A threonine on a short helix is the landmark of this site on the DUF2213 domain-containing protein. It sits beside two acidic residues and a glycine-proline loop, and the site continues across several strands to a long helix with a hydrophobic face. The binder is a 72-residue minibinder with four helices.

Target sequence: MTIDAAFTPTSRTRTPEGYLCVKGIAARTGVYQYVSTELDLPGPARIVNVYKPAEELFSPESMATYVDKDVTNDHPEDLVDSTTFREVSVGHVRGVEQDGENLVVDMIIKDQSAIDDIESGKAELSPGYTAEYVEEPGVAPGGQSYEYTQRTILNNHMAVVEAARAGKVARIFDHKPKGTPTMATRKLFLDSNKTLSVVLDEEQAVIVEDGIAKLMKSLDEANERADKAEATKDEAEEKLEEAKKATSDAAIGVRVKQTLDTIASASKIVKNFDSKGLVSPLEIKRAALTQLKPTRDWAGKSEAYITAAFDSAEEDAKETNDEDDDEDAQATKDSLAGLAKDLKNRPKLTNDGSDAYNKFLRGEK

Starting binder: MSILDDMVRDYERRKRGESSRGRGMQRFYDTLRRNPELLAVYLVFSELMYEAKSPEAERRIIEATRKLLEQL

The two are predicted to dock like this:
């Protein structure tokens, strides 16, 4: 646990205007526990150890960023700048110094409500700052291991808060169980790899274990339904794609060619052949045979019978016929009009089968 | 604002690529640091939301988390 030492001004003075002049500890070197999501690290939430090295915290560049910065009463919604300061500033930092492992700030507080809060015990300091979190595993001088290092620490403001930690320190796992400091406790692992754990009293541990089991069961059931729905969707999309292939431009082109070839053949068999807007090769053959031999009943004959009869008639016409090509053109025109209607009326295919802050803190304003 | 509302807001902001900045989010993380039982719930909530395959799964995790938090 890193506790900001309680704000302990060695003297509090007032200006003639009633402003409060005071010093306090703003930050301290060391290793602190953070939740990964607080640092905008990728993946699900986990606990990370972060080192605040003295060379970064006390660098001249970082320390200079505290001077002249606004003091606020609680943290504002956003970083403080020229467009927001008037609404949130209650004073400013006048100076900064290193005292051992501590960064000490000298402040003037001008707002009477903030002064009253401070004098009533609201005296902890929480800097609002940006930093780069660099994956640099190591062991701090005190022997604590860490995974990340804070670098390029740039201060924006200084908040006065009811409870704070120097920098963004969490000794989350060093807090005693709430309300029961002497109760029996146990370590509860939250994952199968035993990489996430908390220490709870036994009553809390039982509740959390049962709740986690119910949460995991709920997820498993919902994911199983989603997997089944995805498989059903994939099957439907596959069937839709097959239907699209059957009605594709290439497939339509093949049918158009078949229709035109059949009309051409029928026109060789029957002078003045009238396709009557038919587009089916079988229907065109049947119509040609009906016009050639109207006393026969072609309507009840099978496709094989019609095809054979048409092929025979075509062979016979080939031996005896000098063509009148103007009539072929008219029959072709009528059949193309029929195809145009079918293309206009074809089913329309459808394919439906049914998250900012660290950039701002780092100065990406 | 409930702690569950903060957990959901944290998840949604991360999906949008937004940073953790702002007083509401800082208060949320401070609360987790002070209350290890809430931190335990959050760590599991985050893992399970990350593994969720559908909006229905997300809603069930949120509701089950609400019930757990009510016992604490």
């Amino acid at each position: 646990m890193t506790i900001d030492a309680a704000f302990t001004p060695t003297s509090r003075t007032r200006t003639p205007e009633g402003y409060l002049c005071v010093k306090g500890i703003a930050a301290r070197t060391g290793v602190y526990q953070y939740v990964s999501t607080e640092l905008d690290l990728p993946g699900p939430a986990r606990i990370v150890n972060v080192y605040k090295p003295a060379e970064e915290l006390f660098s001249p560049e970082s320390m200079a960023t505290y001077v002249d910065k606004d003091v606020t009463n609680d943290h504002p919604e956003d970083l403080v700048d020229s467009t927001t300061f008037r609404e949130v500033s209650v004073g400013h930092v006048r100076g900064v110094e290193q005292d051992g492992e501590n960064l000490v700030v000298d402040m003037i507080i001008k707002d009477q409500s903030a002064i009253d809060d401070i004098e009533s015990g609201k005296a902890e300091l929480s800097p609002g700052y940006t930093a780069e979190y660099v994956e640099e595993p190591g062991v701090a001088p005190g022997g604590q291991s860490y995974e990340y290092t804070q670098r390029t620490i740039l201060n924006n403001h200084m908040a006065v808060v009811e409870a704070a930690r120097a920098g963004k320190v969490a000794r989350i796992f060093d807090h005693k169980p709430k309300g029961t400091p002497t109760m029996a406790t146990r370590k509860l692992f939250l994952d199968s790899n035993k990489t996430l754990s908390v220490v709870l009293d036994e009553e809390q541990a039982v509740i959390v274990e049962d709740g986690i089991a119910k949460l995991m069961k709920s997820l498993d059931e919902a994911n199983e339904r989603a997997d089944k729905a995805e498989a059903t969707k994939d099957e439907a999309e596959e069937k839709l794609e097959e239907a699209k292939k059957a009605t594709s431009d290439a497939a339509i082109g093949v049918r158009v060619k078949q229709t035109l070839d059949t009309i051409a053949s029928a026109s060789k068999i029957v002078k003045n052949f009238d396709s009557k807007g038919l587009v089916s090769p079988l229907e065109i053959k049947r119509a040609a045979l009906t016009q050639l031999k109207p006393t026969r009943d072609w309507a009840g004959k099978s496709e094989a019978y019609i095809t054979a009869a048409f092929d025979s008639a075509e062979e016979d016409a080939k031996e005896t016929n000098d063509e009148d090509d103007d009539e072929d053109a008219q029959a072709t025109k009528d059949s193309l009009a029929g195809l145009a209607k079918d293309l206009k009326n074809r089913p329309k295919l459808t394919n439906d089968g049914s998250d900012a802050y660290n950039k701002f803190l780092r100065g990406e304003k | 604002m409930s702690i569950l509302d903060d957990m959901v807001r944290d998840y949604e902001r991360r999906k949008r690529g937004e940073s953790s900045r702002g007083r509401g989010m800082q208060r949320f993380y401070d609360t987790l640091r002070r209350n290890p039982e809430l931190l335990a719930v959050y760590l599991v909530f985050s893992e399970l939301m990350y593994e969720a395959k559908s909006p229905e799964a997300e809603r069930r995790i949120i509701e089950a988390t609400r019930k757990l938090l009510e016992q604490l």

All structures and affinity changes here are computer predictions, and none has been measured. At the start, binder helices 1 and 2 flank the threonine, target T37. Helix 3 runs from target A45 toward target L190 and L215, and helix 4 lies along the long helix. Each candidate makes substitutions in the parent, the best design so far, and is compared with it.

R16N+Y42W is expected to reduce affinity. Binder position 16 makes no lasting contact in either form. In helix 3, tryptophan keeps the tyrosine's packing on target V35 and A45 but drops its hydrogen bond to T37. Binder R13 also lets go of target T37 and D40, so a loosened helix 1 may be the cost.

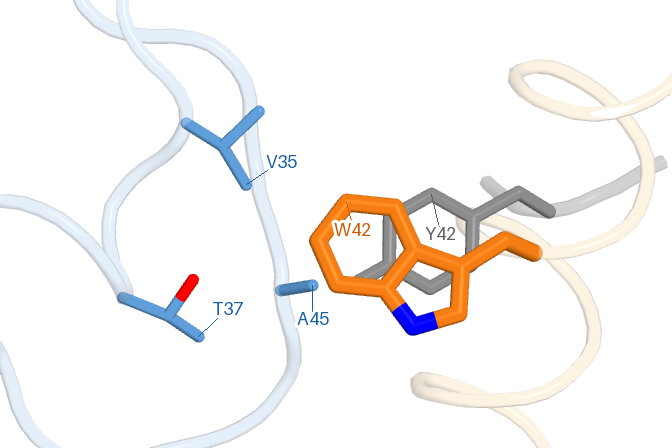
Y42W near target V35, T37 and A45, with the old side chain gray, the new one orange and target residues blue. Each close-up shows one of several predicted models, with close polar atoms joined by dashes; some don't hold up in repeat predictions, and the text doesn't count them.

With L32H+L39V, expected affinity falls sharply. Binder L32, in helix 2, has no stable target contact, and L39, in helix 3, only grazes target V35 and I47. The candidate cannot be placed reliably, so contacts offer no explanation. The leucines may support the binder's own fold.

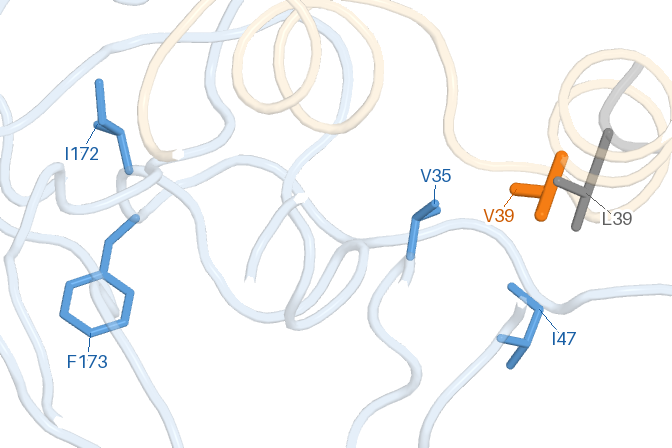
L39V with target V35, I47, I172 and F173.

A large reduction in affinity is expected from L43G+L68Q. Binder L43 nestles against target A45, R46, I47 and L190, whereas glycine only brushes target P44 and A45. In helix 4, glutamine gives up the leucine's hold on target I207 and G211. The binder docks differently, plausibly because both hydrophobic anchors are gone.

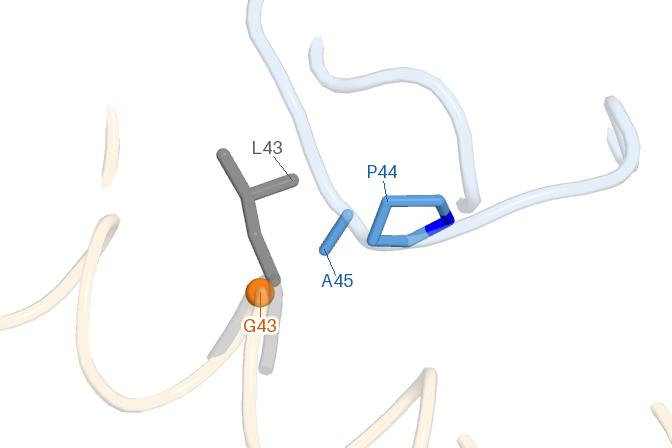
L43G by target P44 and A45, with the parent laid onto the new pose.

E37L+V44Y leaves expected affinity about the same, and the parent stays. In helix 3, position 37 trades target Q204 for L200. Y44 keeps the valine's contact with target I212, loses L190 and hydrogen-bonds to the backbone of target F189. These exchanges may simply balance.

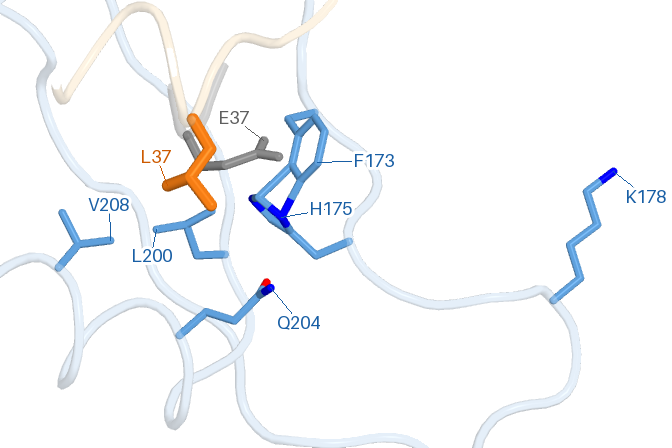
E37L among target residues including L200, Q204 and V208.

S20A+R23S is expected to enhance affinity and becomes the parent. Both lie in the loop after helix 1. Alanine loses the serine's hydrogen bond to target E38 but keeps the packing there and the backbone bond to target D40. S23 gives up the arginine's contact with target H75. Elsewhere, binder L43 gains target L196 and binder R60 gains target A222. The local contacts do not explain the gain, though smaller side chains may let the binder settle better.

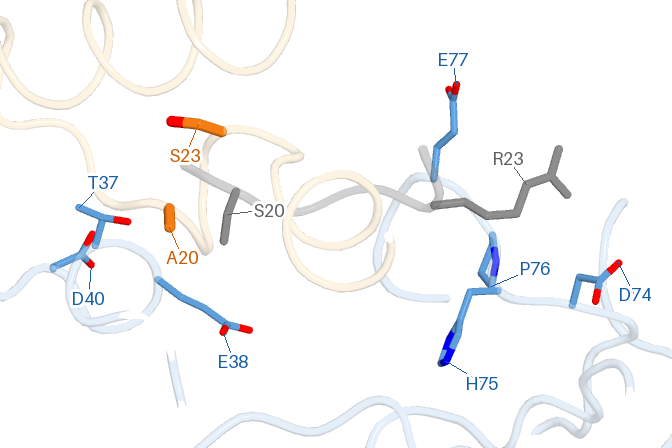
S20A and R23S near target E38, D40 and H75.

Q26L+Y42H is expected to raise affinity and is carried forward. In helix 2, Q26 hardly reaches the target, whereas leucine packs on target E77, D78 and L79 and forms a backbone hydrogen bond with E77. H42 gives up the tyrosine's contacts with target V35 and T37 and only skims A45, while binder D10 now bonds to T37. The leucine's new patch is the likelier benefit, although the substitutions are not tested apart.

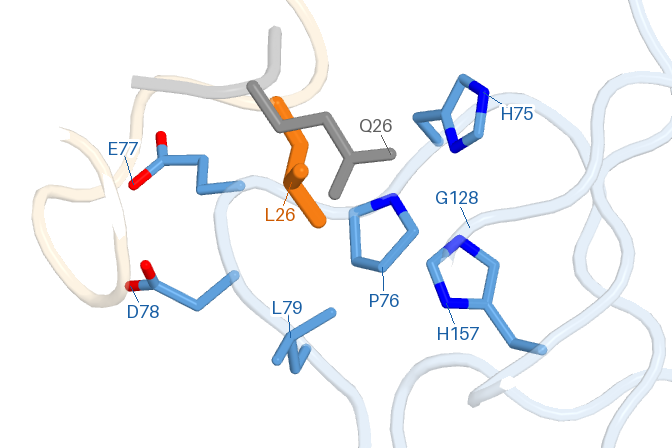
Q26L beside target H75, E77, D78 and L79.

For Y29F+Y50M, the expectation is much lower affinity. F29, in helix 2, still packs on target T37 and E38 and adds V35. M50, in helix 3, stays against target G43 and P44 but cannot make the tyrosine's hydrogen bond to the G43 backbone. That lost bond is a plausible cause, as is the loss of binder R14's salt bridge to target D40.

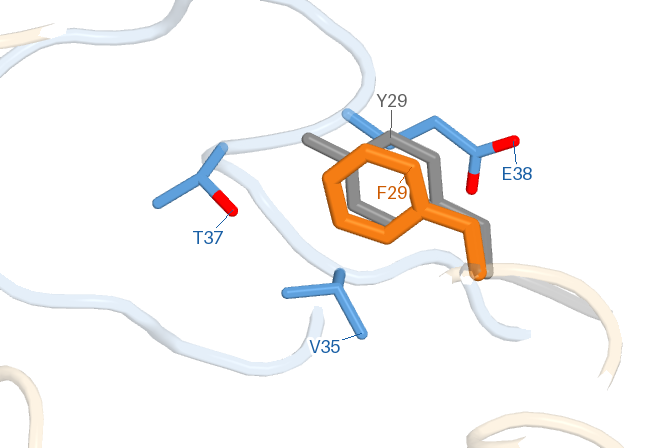
Y29F with target V35, T37 and E38.

E37N+Y50L is expected to reduce affinity greatly. Asparagine hydrogen-bonds to target Q204 but loses the glutamate's salt bridge to target R165. L50 is left with only a glancing contact at target G43, and binder D10 leaves target T37. Two steep losses now share the removal of Y50, suggesting that its ring and hydroxyl suit this loop's exposed backbone.

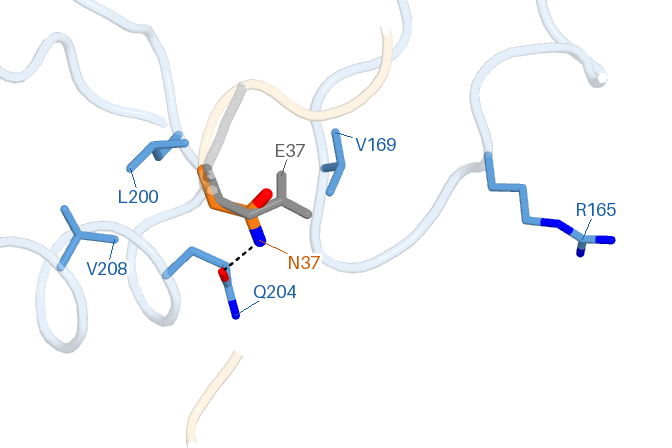
E37N near target R165, L200 and Q204.

Expected affinity drops steeply with R33F+I61F. In the parent, R33 of helix 2 forms a salt bridge with target E38 and lies against target F173, while I61 of helix 4 meets target L219. Phenylalanine cannot supply the charge and may be too bulky at 61. These are guesses, since no dependable pose emerges.

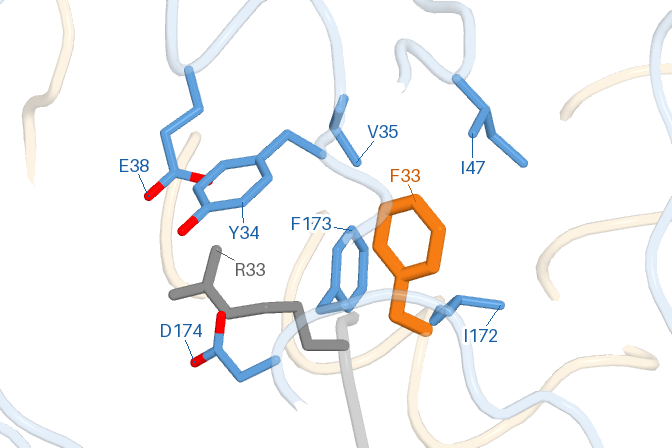
R33F near target E38, I172 and F173, with the candidate laid onto the parent's pose.

A57S+L68R, both in helix 4, is expected to lower affinity. Serine loses the alanine's faint contact with target A222 and N223, and arginine does not hold target I207 or G211. The pose shifts, and binder A40 comes away from target L190. As with glutamine earlier, a polar residue at 68 seems poorly matched to this nonpolar surface.

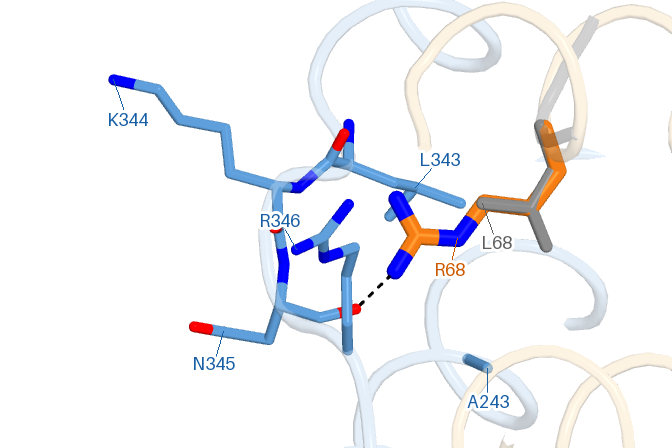
L68R with target A243 and L343 through R346, with the parent laid onto the new pose.

Reduced affinity is the expectation for L43I+K53E. Isoleucine keeps target A45 and I47 but misses R46, L190 and L196. In the loop after helix 3, glutamate loses the lysine's contacts with target N223 and its salt bridge to target D227. The binder shifts, and either the altered branching or the reversed charge could be responsible.

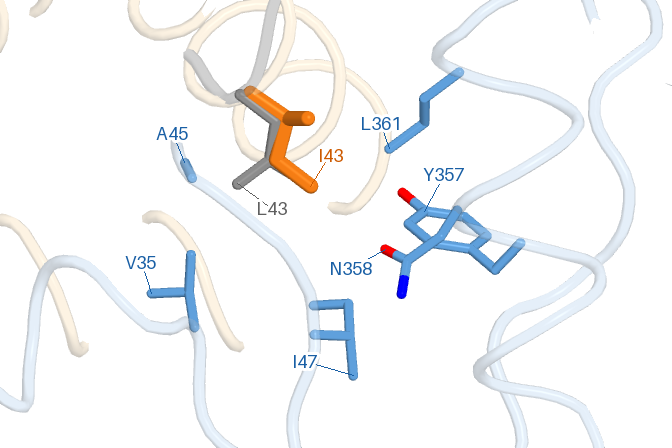
L43I with target V35, A45 and I47, with the parent laid onto the new pose.

R14M+A64E is expected to enhance affinity, making it the new parent. In helix 1, methionine keeps the arginine's packing on target T37 but loses its salt bridge to D40 and its hydrogen bond to L41. In helix 4, glutamate packs on target L215 as alanine did, and binder E47 gains target P44. The contacts give no clear reason for the improvement, but R14's salt bridge appears dispensable here.

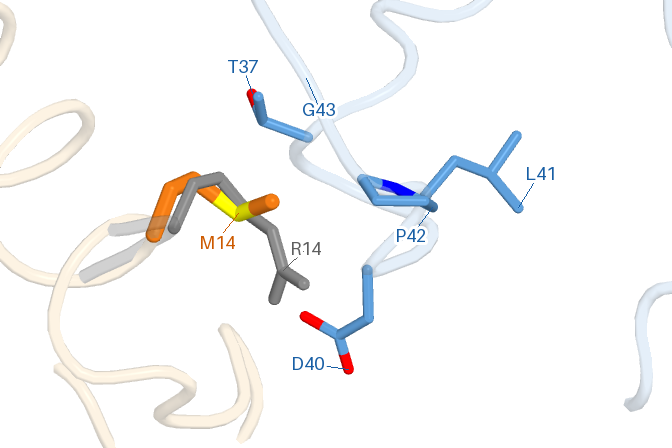
R14M near target T37, D40 and L41.

Little change in affinity is expected from M14A+E37A, which is not kept. A14 still touches target T37, although binder Y29 loses its contacts there. A37 only grazes target Q204 and its neighbors. Neither substituted position seems to need a long side chain.

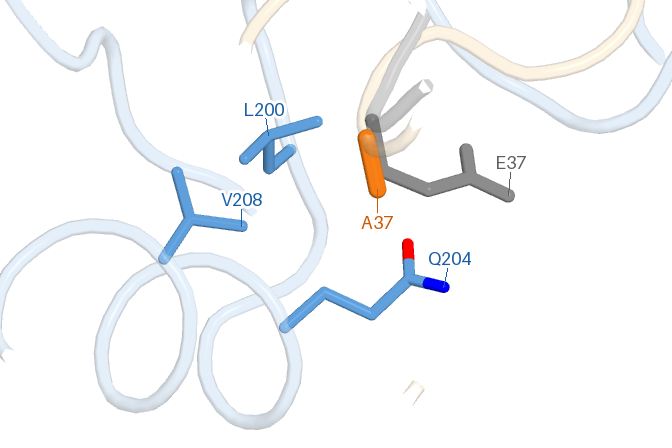
E37A with target L200, Q204 and V208.

R21I+R27A also holds expected affinity roughly level, so the parent remains. Loop position 21 lightly touches target L79 and T130 in both forms. In helix 2, alanine loses the arginine's hydrogen bond to the backbone of target H75, which apparently contributes little.

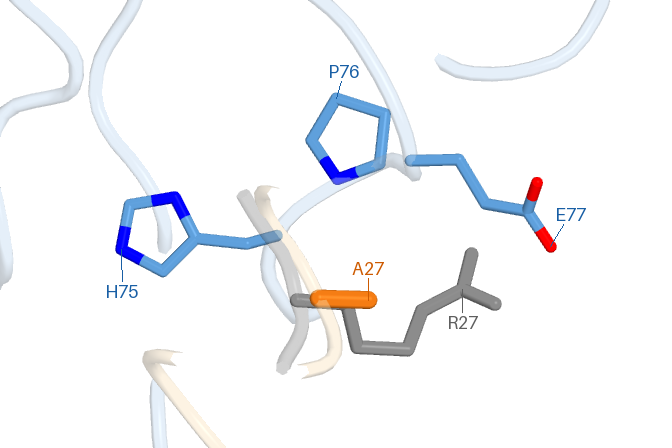
R27A beside target H75, P76 and E77.

With G22R+L26M, expected affinity is essentially unchanged, and the parent is retained. In the loop, arginine loses the glycine's slight contact with target D78. M26 keeps target L79 but turns from E77 and D78 toward H75 and G128, and binder residues 23 to 26 lose their backbone bonds to the target. Nonpolar packing may matter more here than those bonds.

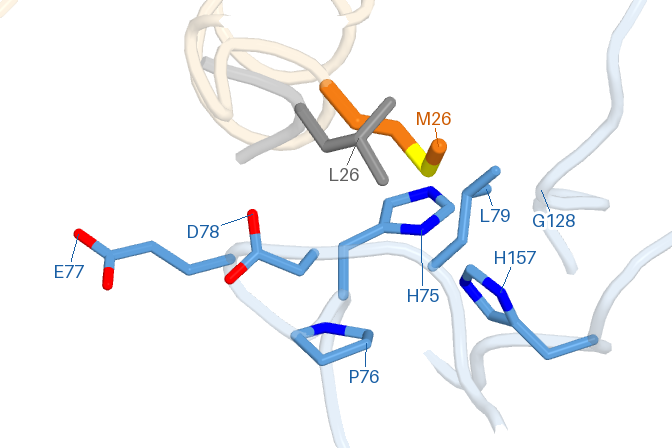
L26M among target H75, E77, D78, L79 and G128.

The best design carries R14M+S20A+R23S+Q26L+Y42H+A64E. Its predicted affinity is far above that of the start, and its interface is modelled with confidence.

Final binder: MSILDDMVRDYERMKRGESARGSGMLRFYDTLRRNPELLAVHLVFSELMYEAKSPEAERRIIEETRKLLEQL

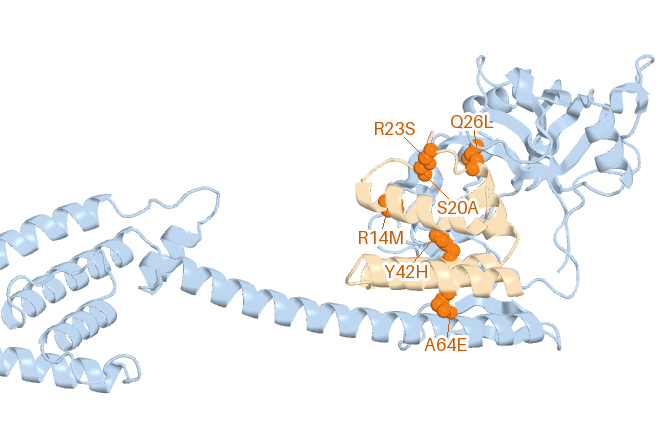
The final complex, with the target pale blue, the binder pale orange and side chains that differ from the start as orange spheres.

The predictions favor a hydrophobic center held by polar contacts at its edges, though paired substitutions leave each position's share uncertain. They favor leucine at binder 43 against target A45, I47 and L190, leucine at 68 against target I207, and leucine or methionine at 26 beside target L79. At the edges, they favor tyrosine at 50 for the target's G43 backbone, arginine at 33 for target E38 and lysine at 53 for target D227. Small residues suit loop positions 20 and 23, while 14, 21, 27 and 37 tolerate change. The changes to avoid are smaller or β-branched residues at 43, polar ones at 68, aliphatic ones at 50, loss of the positive charges at 33 and 53, and the pairing of L32H with L39V.